# Binder design review: a winged helix-turn-helix transcriptional regulator

The target was a winged helix-turn-helix transcriptional regulator from a Nitrospirota bacterium.

Target sequence: MARVEEIQTMNTARQNEDLKGVCKETAKLFKILSNSVRLEILCHILSRKEICVKNLTEFLGRRQANVSQHLAILRNTGIIDFTRRENYVCYFLKDKKLVKLLMEFKSTIGKSRMIDFCREDGRGILVEQKFKLITAK

Starting minibinder: SEAEKRRALSLVNYFIGQARKEVRKDERALRILRAQGAPRADQEEVAGYLREDRQSLRFFYRERRAIRAS

The two are predicted to dock like this:
């Protein structure tokens, strides 16, 4: 009688600590995902299975160092990982559960105005091209 | 693990190198634009790029320190 109650109490306490830990990690994940640049990055990676930094900066029209900073943030959380080639770094989604979540989220939101969330509707003006125009001469 | 630490250091060092190149490019461009008396809007745009790239470079140095300390 007393031994069974002690085991049940320990299991309930363990379950509560596990839930608390899961909620903290989930909240951390949402904080990382609550950035439009990082969502655009993830959308491009999801759509292509793998994308190199150079191509990603072209699609986003942002400074390469800024894009790389967001990629580092995403990698530090285990969401993405990279493959190094001679002259480039390319990224892919590492977390299979997150792949499923993002696909379901995209499917759900894509039925509304959020369909632009992952769209390829053309490249914006690349910052590098704008920089070259400014510094010509 | 030590292998993951090495991978992380390799990546951040690559980003530092790229960010340093962009900062030097921005600095050179800004010096040229100022010497030529280029329009203020053009100077401010390049100065903005320089500030952004320097901020990213500082971020990568902090990341490297954190990885080394882990």
């Amino acid at each position: 009688m007393a031994r069974v109650e002690e085991i049940q109490t320990m299991n309930t306490a363990r379950q509560n600590e596990d839930l608390k830990g899961v909620c903290k990690e989930t909240a951390k994940l949402f904080k990382i995902l609550s950035n439009s640049v990082r969502l655009e990055i993830l959308c491009h990676i999801l759509s292509r299975k793998e994308i190199c930094v150079k191509n990603l900066t072209e699609f986003l029209g942002r400074r390469q160092a800024n894009v790389s900073q967001h990629l580092a943030i995403l990698r530090n959380t285990g969401i993405i990982d990279f493959t190094r080639r001679e002259n480039y770094v390319c990224y892919f989604l590492k977390d299979k559960k997150l792949v499923k979540l993002l696909m379901e989220f995209k499917s759900t939101i894509g039925k509304s105005r959020m369909i632009d969330f992952c769209r390829e509707d053309g490249r914006g003006i690349l910052v590098e091209q704008k920089f070259k125009l400014i510094t010509a001469k | 693990s030590e292998a993951e630490k090495r991978r992380a250091l390799s990546l951040v060092n690559y980003f530092i190198g790229q960010a340093r190149k962009e900062v030097r490019k921005d600095e050179r461009a800004l010096r040229i634009l100022r010497a030529q008396g280029a329009p203020r809007a053009d100077q401010e745009e390049v100065a903005g790029y320089l500030r952004e790239d320097r901020q990213s470079l500082r971020f990568f140095y902090r990341e490297r320190r954190a990885i080394r300390a882990s």

All structures and effects on binding described here were predicted by computer rather than measured.

## Around the target's Gln69 and Phe131

The first variant combined Y14F, Q18L, K25F and F59E. On the target, Tyr14 had touched Arg84 and Val89, Gln18 had grazed Gln64, Lys25 had met Glu128 and Phe131, and Phe59 had covered Gln69, Ala72 and Ile73. This form was predicted to grip far less tightly than the start. No reliable placement emerged, possibly because a charge had replaced a ring on a largely nonpolar patch.

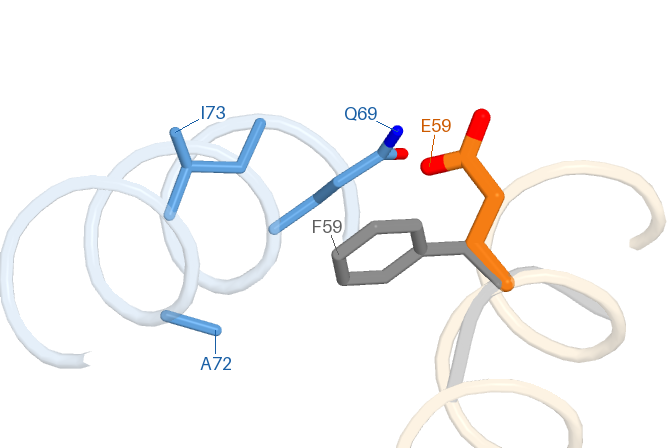
F59E overlaid on the earlier pose by target Gln69, Ala72 and Ile73, with the old side chain gray, the new one orange and target residues blue. The close-ups each come from a single predicted structure, whose polar contacts are dashed; some don't hold up in repeat predictions, and the text doesn't count them.

Q36R and Y49D replaced a glutamine skimming target Lys137 and a tyrosine resting on target Arg63, Val127 and Phe131. Following these substitutions, predicted binding was weaker. Binder Arg36 found no stable partner, and Asp49 formed a salt bridge with target Arg63, which perhaps could not make up for the lost hydrophobic contacts.

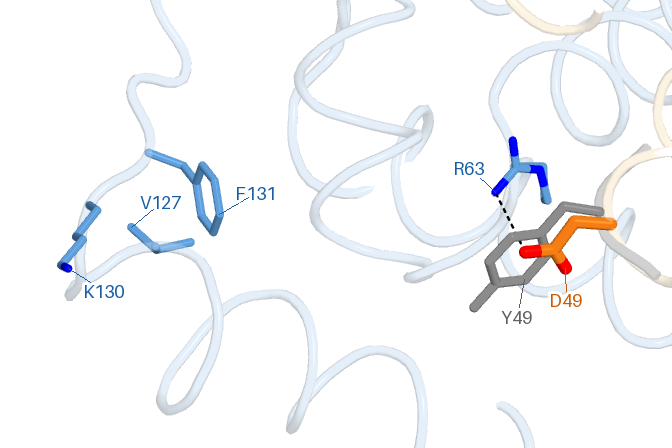
Y49D with target Arg63, Val127, Lys130 and Phe131.

## The strands and the adjoining helix

L11V shortened a side chain lying on target Phe82 and Val89, while D53S removed a salt bridge to target Arg63. Under this pair, computed affinity moved upward, and the variant became the running best. Binder Val11 kept both contacts, while Ser53 had no lasting ones. A smaller residue may have suited the strands, though neither substitution was tested alone.

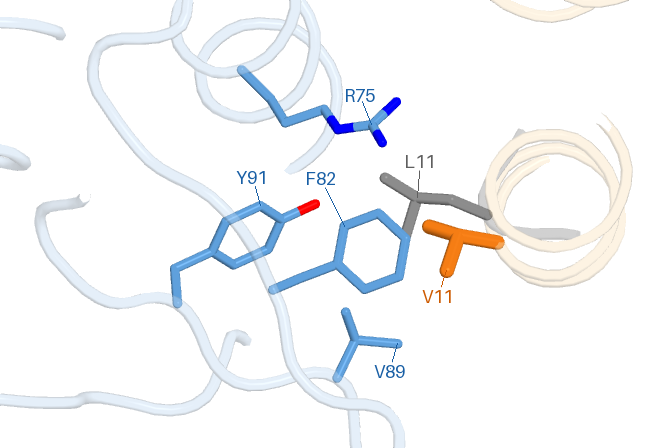
L11V with target Arg75, Phe82, Val89 and Tyr91.

Next came R7K, Q36L, V46T and Y49L. Binder Arg7 had paired with target Asp81 and both packed against and hydrogen-bonded to Phe82. Gln36 and Val46 had brushed target Lys137 and Ile134, and Tyr49 had touched Phe131. This form was modelled to hold on much less tightly than the running best. Lys7 kept only its packing, and the other three made little or no contact. Lysine probably could not reproduce arginine's spread of hydrogen-bond donors.

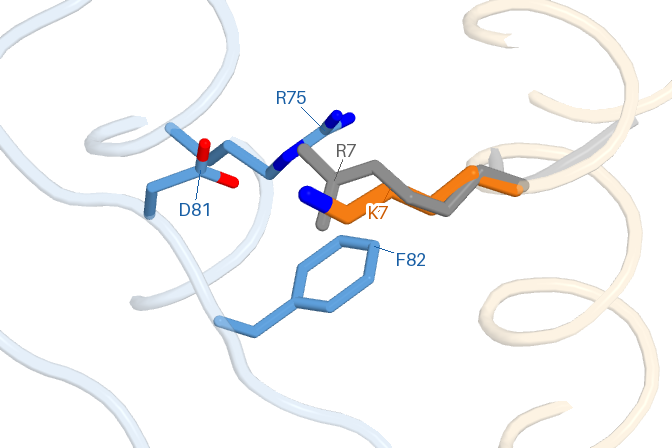
R7K with target Arg75, Asp81 and Phe82.

R7E, L33F, F59A and E63Q altered that same arginine, a leucine on target Ile134, the ring over target Gln69, Ala72 and Ile73, and a hydrogen bond to target Asn76. Afterwards the binder was predicted to bind far more weakly. Its position became uncertain. Repulsion from target Asp81 and the missing ring were both plausible causes.

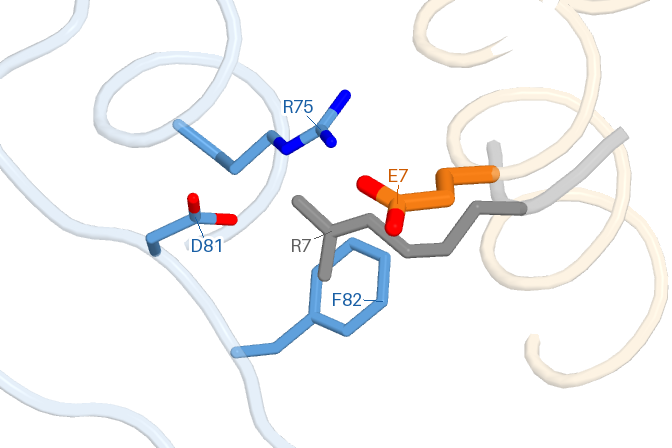
R7E with target Arg75, Asp81 and Phe82.

F15H changed only a ring that sat against target Val53, Ser68 and Val89. Under F15H, predicted affinity rose, giving a new running best. Binder His15 hydrogen-bonded to target Ser68 and Tyr91, and binder Tyr14 gained contacts with target Val53 and Tyr88. Histidine likely suited the site because it could satisfy hydroxyl groups that phenylalanine could only cover.

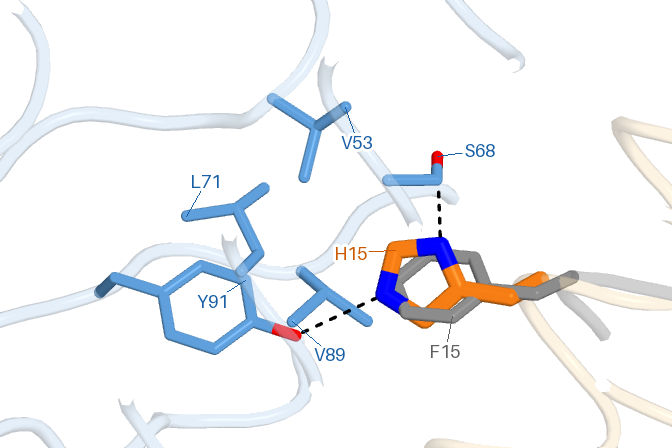
F15H with target Val53, Ser68, Leu71, Val89 and Tyr91.

## The Gln64 to Asn76 helix and the periphery

A29G, E52L, F60G and E63D were tried together. On the target, Ala29 had touched Phe131, Glu52 had skirted Arg63, Ala65 and Asn66, Phe60 had covered Ser68, Gln69 and Ala72, and Glu63 had bonded to Asn76. This form was expected to grip much less tightly. It had no dependable pose, perhaps because the glycines removed packing and destabilized both binder helices.

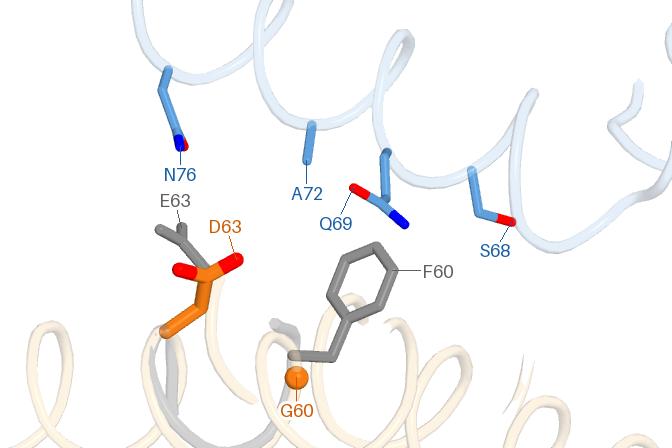
E63D and F60G overlaid on the earlier pose by target Ser68, Gln69, Ala72 and Asn76.

Q18E put a charge on a side chain resting against target Gln64. Following Q18E, the binder was predicted to bind about as strongly as before, and the running best stood. The contact persisted, presumably because glutamate and glutamine are so alike in shape.

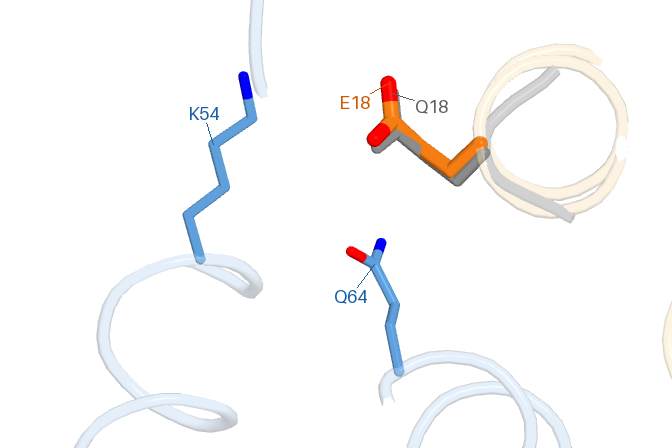
Q18E with target Lys54 and Gln64.

L33I reshaped a leucine touching target Ile134. Under L33I, computed affinity hardly moved, and the substitution was not kept. Binder Ile33 touched target Thr135 instead, apparently an even trade.

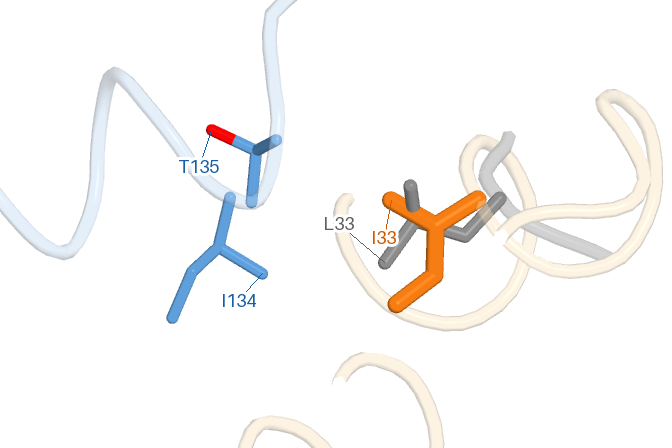
L33I with target Ile134 and Thr135.

F60I and E63D shrank the ring on target Ser68, Gln69 and Ala72 and the acid bonded to target Asn76. This form was predicted to grip about as tightly as the running best and was set aside. Binder Ile60 lost target Ala72, while Asp63 kept its hydrogen bond and added a salt bridge to target Arg75. The gains and losses may have cancelled.

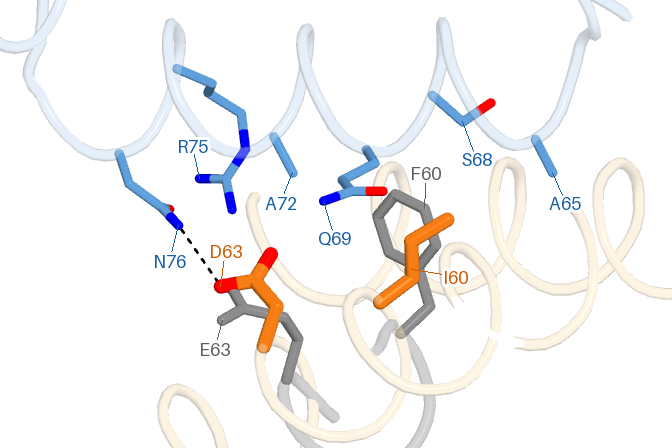
F60I and E63D with target Ala65, Ser68, Gln69, Ala72, Arg75 and Asn76.

Another variant carried K25H, D26N, F59K and E63I. On the target, Lys25 had engaged Glu128 and Phe131, Asp26 had paired with Arg63, Phe59 had touched Gln69 and Ala72, and Glu63 had bonded to Asn76. Following these changes, modelled binding was far weaker. No convincing complex formed, plausibly reflecting the loss of salt bridges together with the ring at binder position 59.

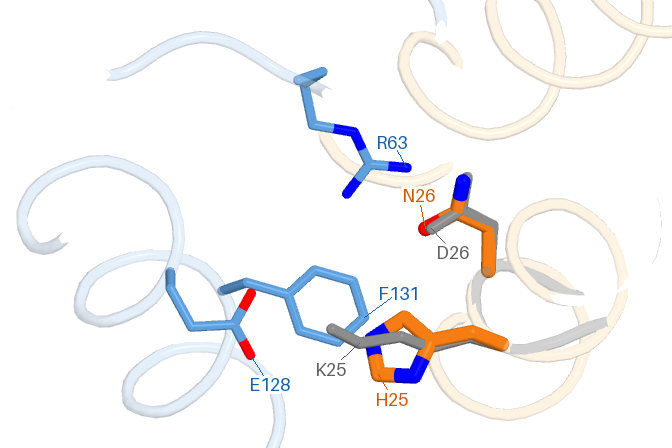
K25H and D26N overlaid on the earlier pose by target Arg63, Glu128 and Phe131.

S10P, A29S, Y49Q and E52L followed. Ser10 had grazed target Arg84, Ala29 and Tyr49 had shared target Phe131, and Tyr49 and, lightly, Glu52 had touched target Arg63. Under this set, predicted affinity dropped steeply. Pro10 packed against target Arg84, but the other three were left with little or no contact. Proline may also have distorted the binder's first helix.

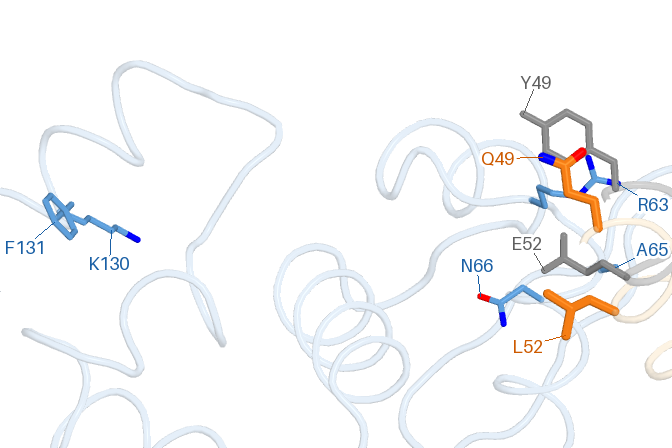
Y49Q and E52L with target Arg63, Ala65, Asn66, Lys130 and Phe131.

F60I and E63D, at the contacts with target Ser68, Gln69, Ala72 and Asn76, returned alongside Q18L and V23I. Gln18 had rested on target Gln64, while Val23 had no regular partner. This form was predicted to grip more tightly and became the running best. Binder Asp63 again reached target Arg75, Leu18 stayed on target Gln64, and Ile23 remained unengaged. Since the returning pair had been neutral, Q18L, V23I or both probably mattered, perhaps by steadying the helix, though the contacts did not reveal how.

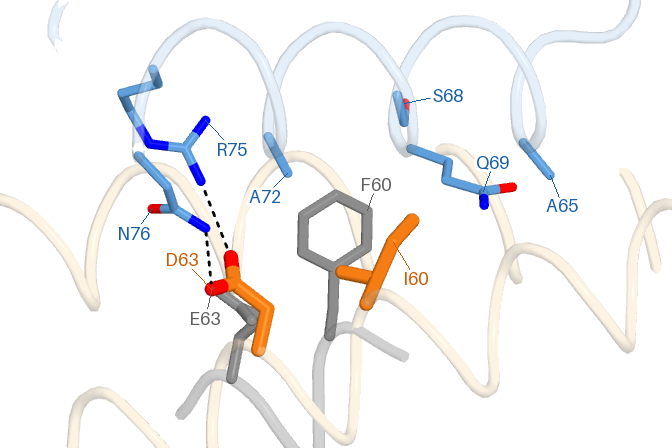
F60I and E63D with target Ala65, Ser68, Gln69, Ala72, Arg75 and Asn76.

## Target Phe82, Arg63 and their surroundings

V11L, L18Q, E22Y and F59Y came next. On the target, Val11 had touched Arg75, Phe82 and Val89, Leu18 had met Gln64, and Phe59 had covered Gln69 and Ile73. Glu22 had paired with Arg63 and bonded to the backbone of Gln64 and Ala65. Following these substitutions, predicted binding was much weaker. Leu11, Gln18 and Tyr59 kept their predecessors' contacts, but Tyr22 merely packed on target Gln64, making the lost polar network the likeliest cause.

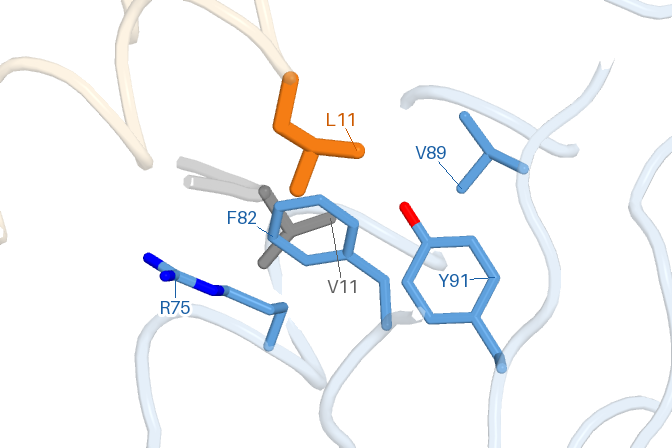
V11L with target Arg75, Phe82, Val89 and Tyr91.

V11L was then paired with L18D, altering the valine on target Arg75, Phe82 and Val89 and the leucine on target Gln64. Under these two, computed affinity moved downward. Leu11 added target Tyr91 and Asp18 hydrogen-bonded to target Gln64, but binder Tyr14 lost target Val53 and binder Asp63 lost its salt bridge. Leucine's bulk may have displaced its neighbours, or aspartate may have weakened the helix.

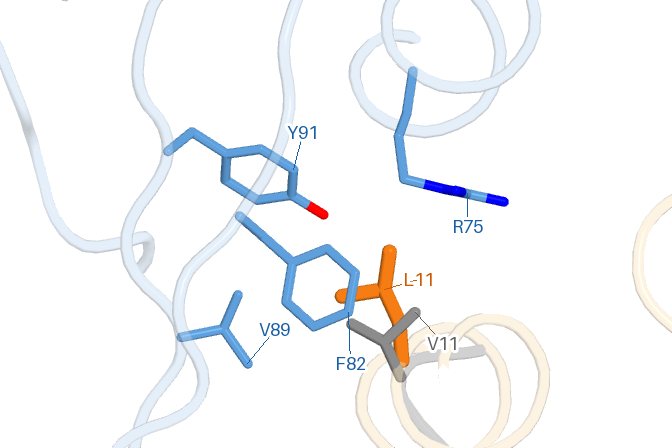
V11L with target Arg75, Phe82, Val89 and Tyr91, the old binder overlaid on the new pose.

F59Y and D63I changed the ring on target Gln69 and Ile73 and the acid engaging target Arg75 and Asn76. This form was modelled to grip about as tightly as the running best, which stayed in place. Tyr59 preserved the ring's contacts, while Ile63 packed on target Ala72, Ile73 and Asn76, seemingly compensating for the lost polar bonds.

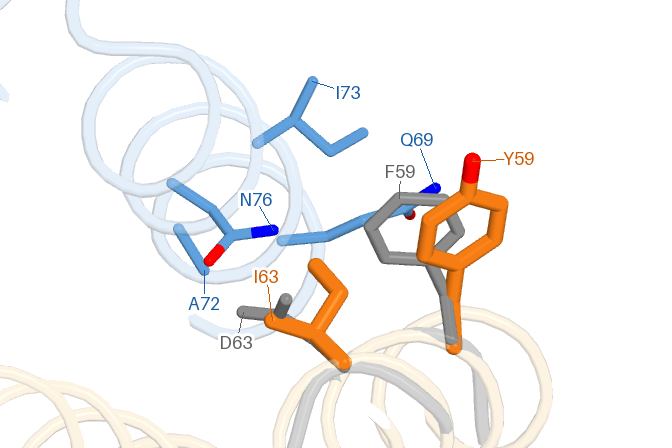
D63I and F59Y with target Gln69, Ala72, Ile73 and Asn76, the old binder overlaid on the new pose.

E22K reversed the charge that engaged target Arg63 and the backbone of Gln64 and Ala65. Following this single substitution, the binder was predicted to bind far more weakly. It had no trustworthy placement. Lysine would likely repel the arginine and could not accept the backbone hydrogen bonds.

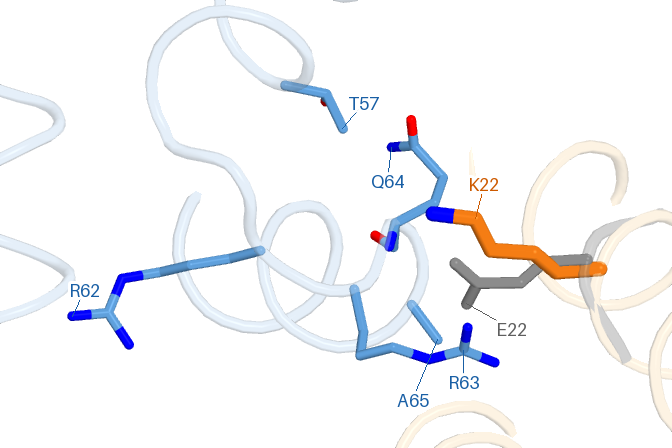
E22K overlaid on the earlier pose by target Thr57, Arg62, Arg63, Gln64 and Ala65.

V11L, H15F, S53D and D63E restored starting residues. On the target, Val11 had touched Arg75, Phe82 and Val89, His15 had bonded to Ser68 and Tyr91, Ser53 had brushed Arg63 and Ala65, and Asp63 had held Arg75 and Asn76. Under these reversions, expected affinity fell. Binder Asp53 regained its salt bridge, but Leu11 missed target Val89 and Glu63 missed target Arg75. Phe15 made no hydrogen bonds, which probably contributed given the earlier F15H result.

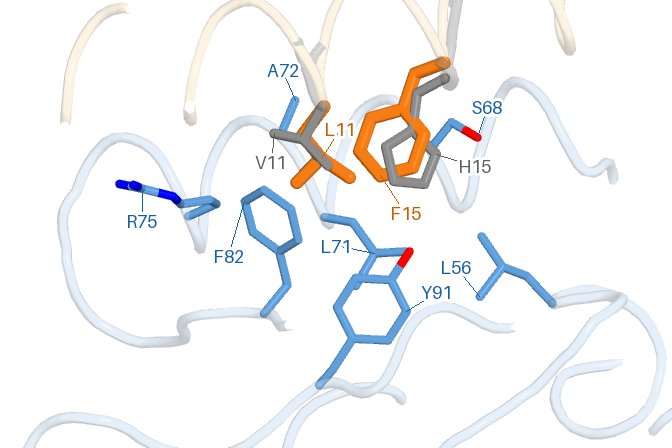
H15F and V11L with target Ser68, Leu71, Ala72, Arg75, Phe82 and Tyr91, the old binder overlaid on the new pose.

Y49F removed the hydroxyl from a tyrosine that now only grazed target Arg63. The Y49F form was predicted to grip about as tightly and was not adopted. Binder Phe49 settled on target Val127 and Phe131, suggesting that the hydroxyl was dispensable and this extra packing counted for little.

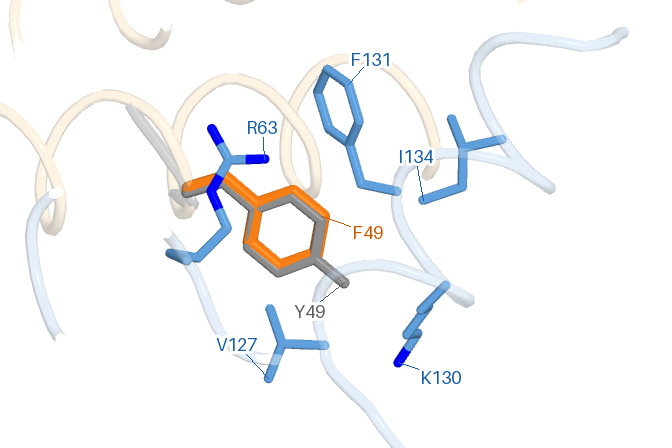
Y49F with target Arg63, Val127, Lys130, Phe131 and Ile134, the old binder overlaid on the new pose.

## The interface as a whole

The best design carried L11V, F15H, Q18L, V23I, D53S, F60I and E63D. It was predicted to bind far better than the start, with a confidently modelled interface.

Final sequence: SEAEKRRALSVVNYHIGLARKEIRKDERALRILRAQGAPRADQEEVAGYLRESRQSLRFIYRDRRAIRAS

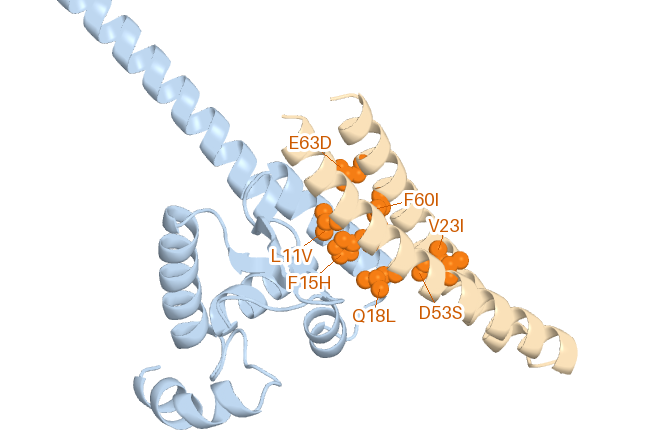
The final complex, with the target pale blue, the binder pale orange and side chains differing from the start as orange spheres.

The predictions most clearly favored two binder residues, each tested by a lone substitution: an acidic Glu22 against target Arg63 and the Gln64 and Ala65 backbone, and a hydrogen-bonding His15 between target Ser68 and Tyr91. On evidence from combined substitutions, they also favored Arg7 at target Asp81 and Phe82, a compact Val11 on target Phe82 and Val89, and an aromatic residue at position 59 over target Gln69 and Ile73. Binder Tyr14 on target Val53 and Val89, and Asp26 on target Arg63, supported the final interface but were never varied alone.

There was latitude elsewhere on the binder. Position 18 accepted leucine, glutamine or glutamate, position 49 tyrosine or phenylalanine, position 60 phenylalanine or isoleucine, and position 63 an acid or isoleucine. The predictions argued against a positive charge at position 22 and, less directly, against replacing Arg7, removing the rings at 49 or 59, or putting glycine or proline into the helices.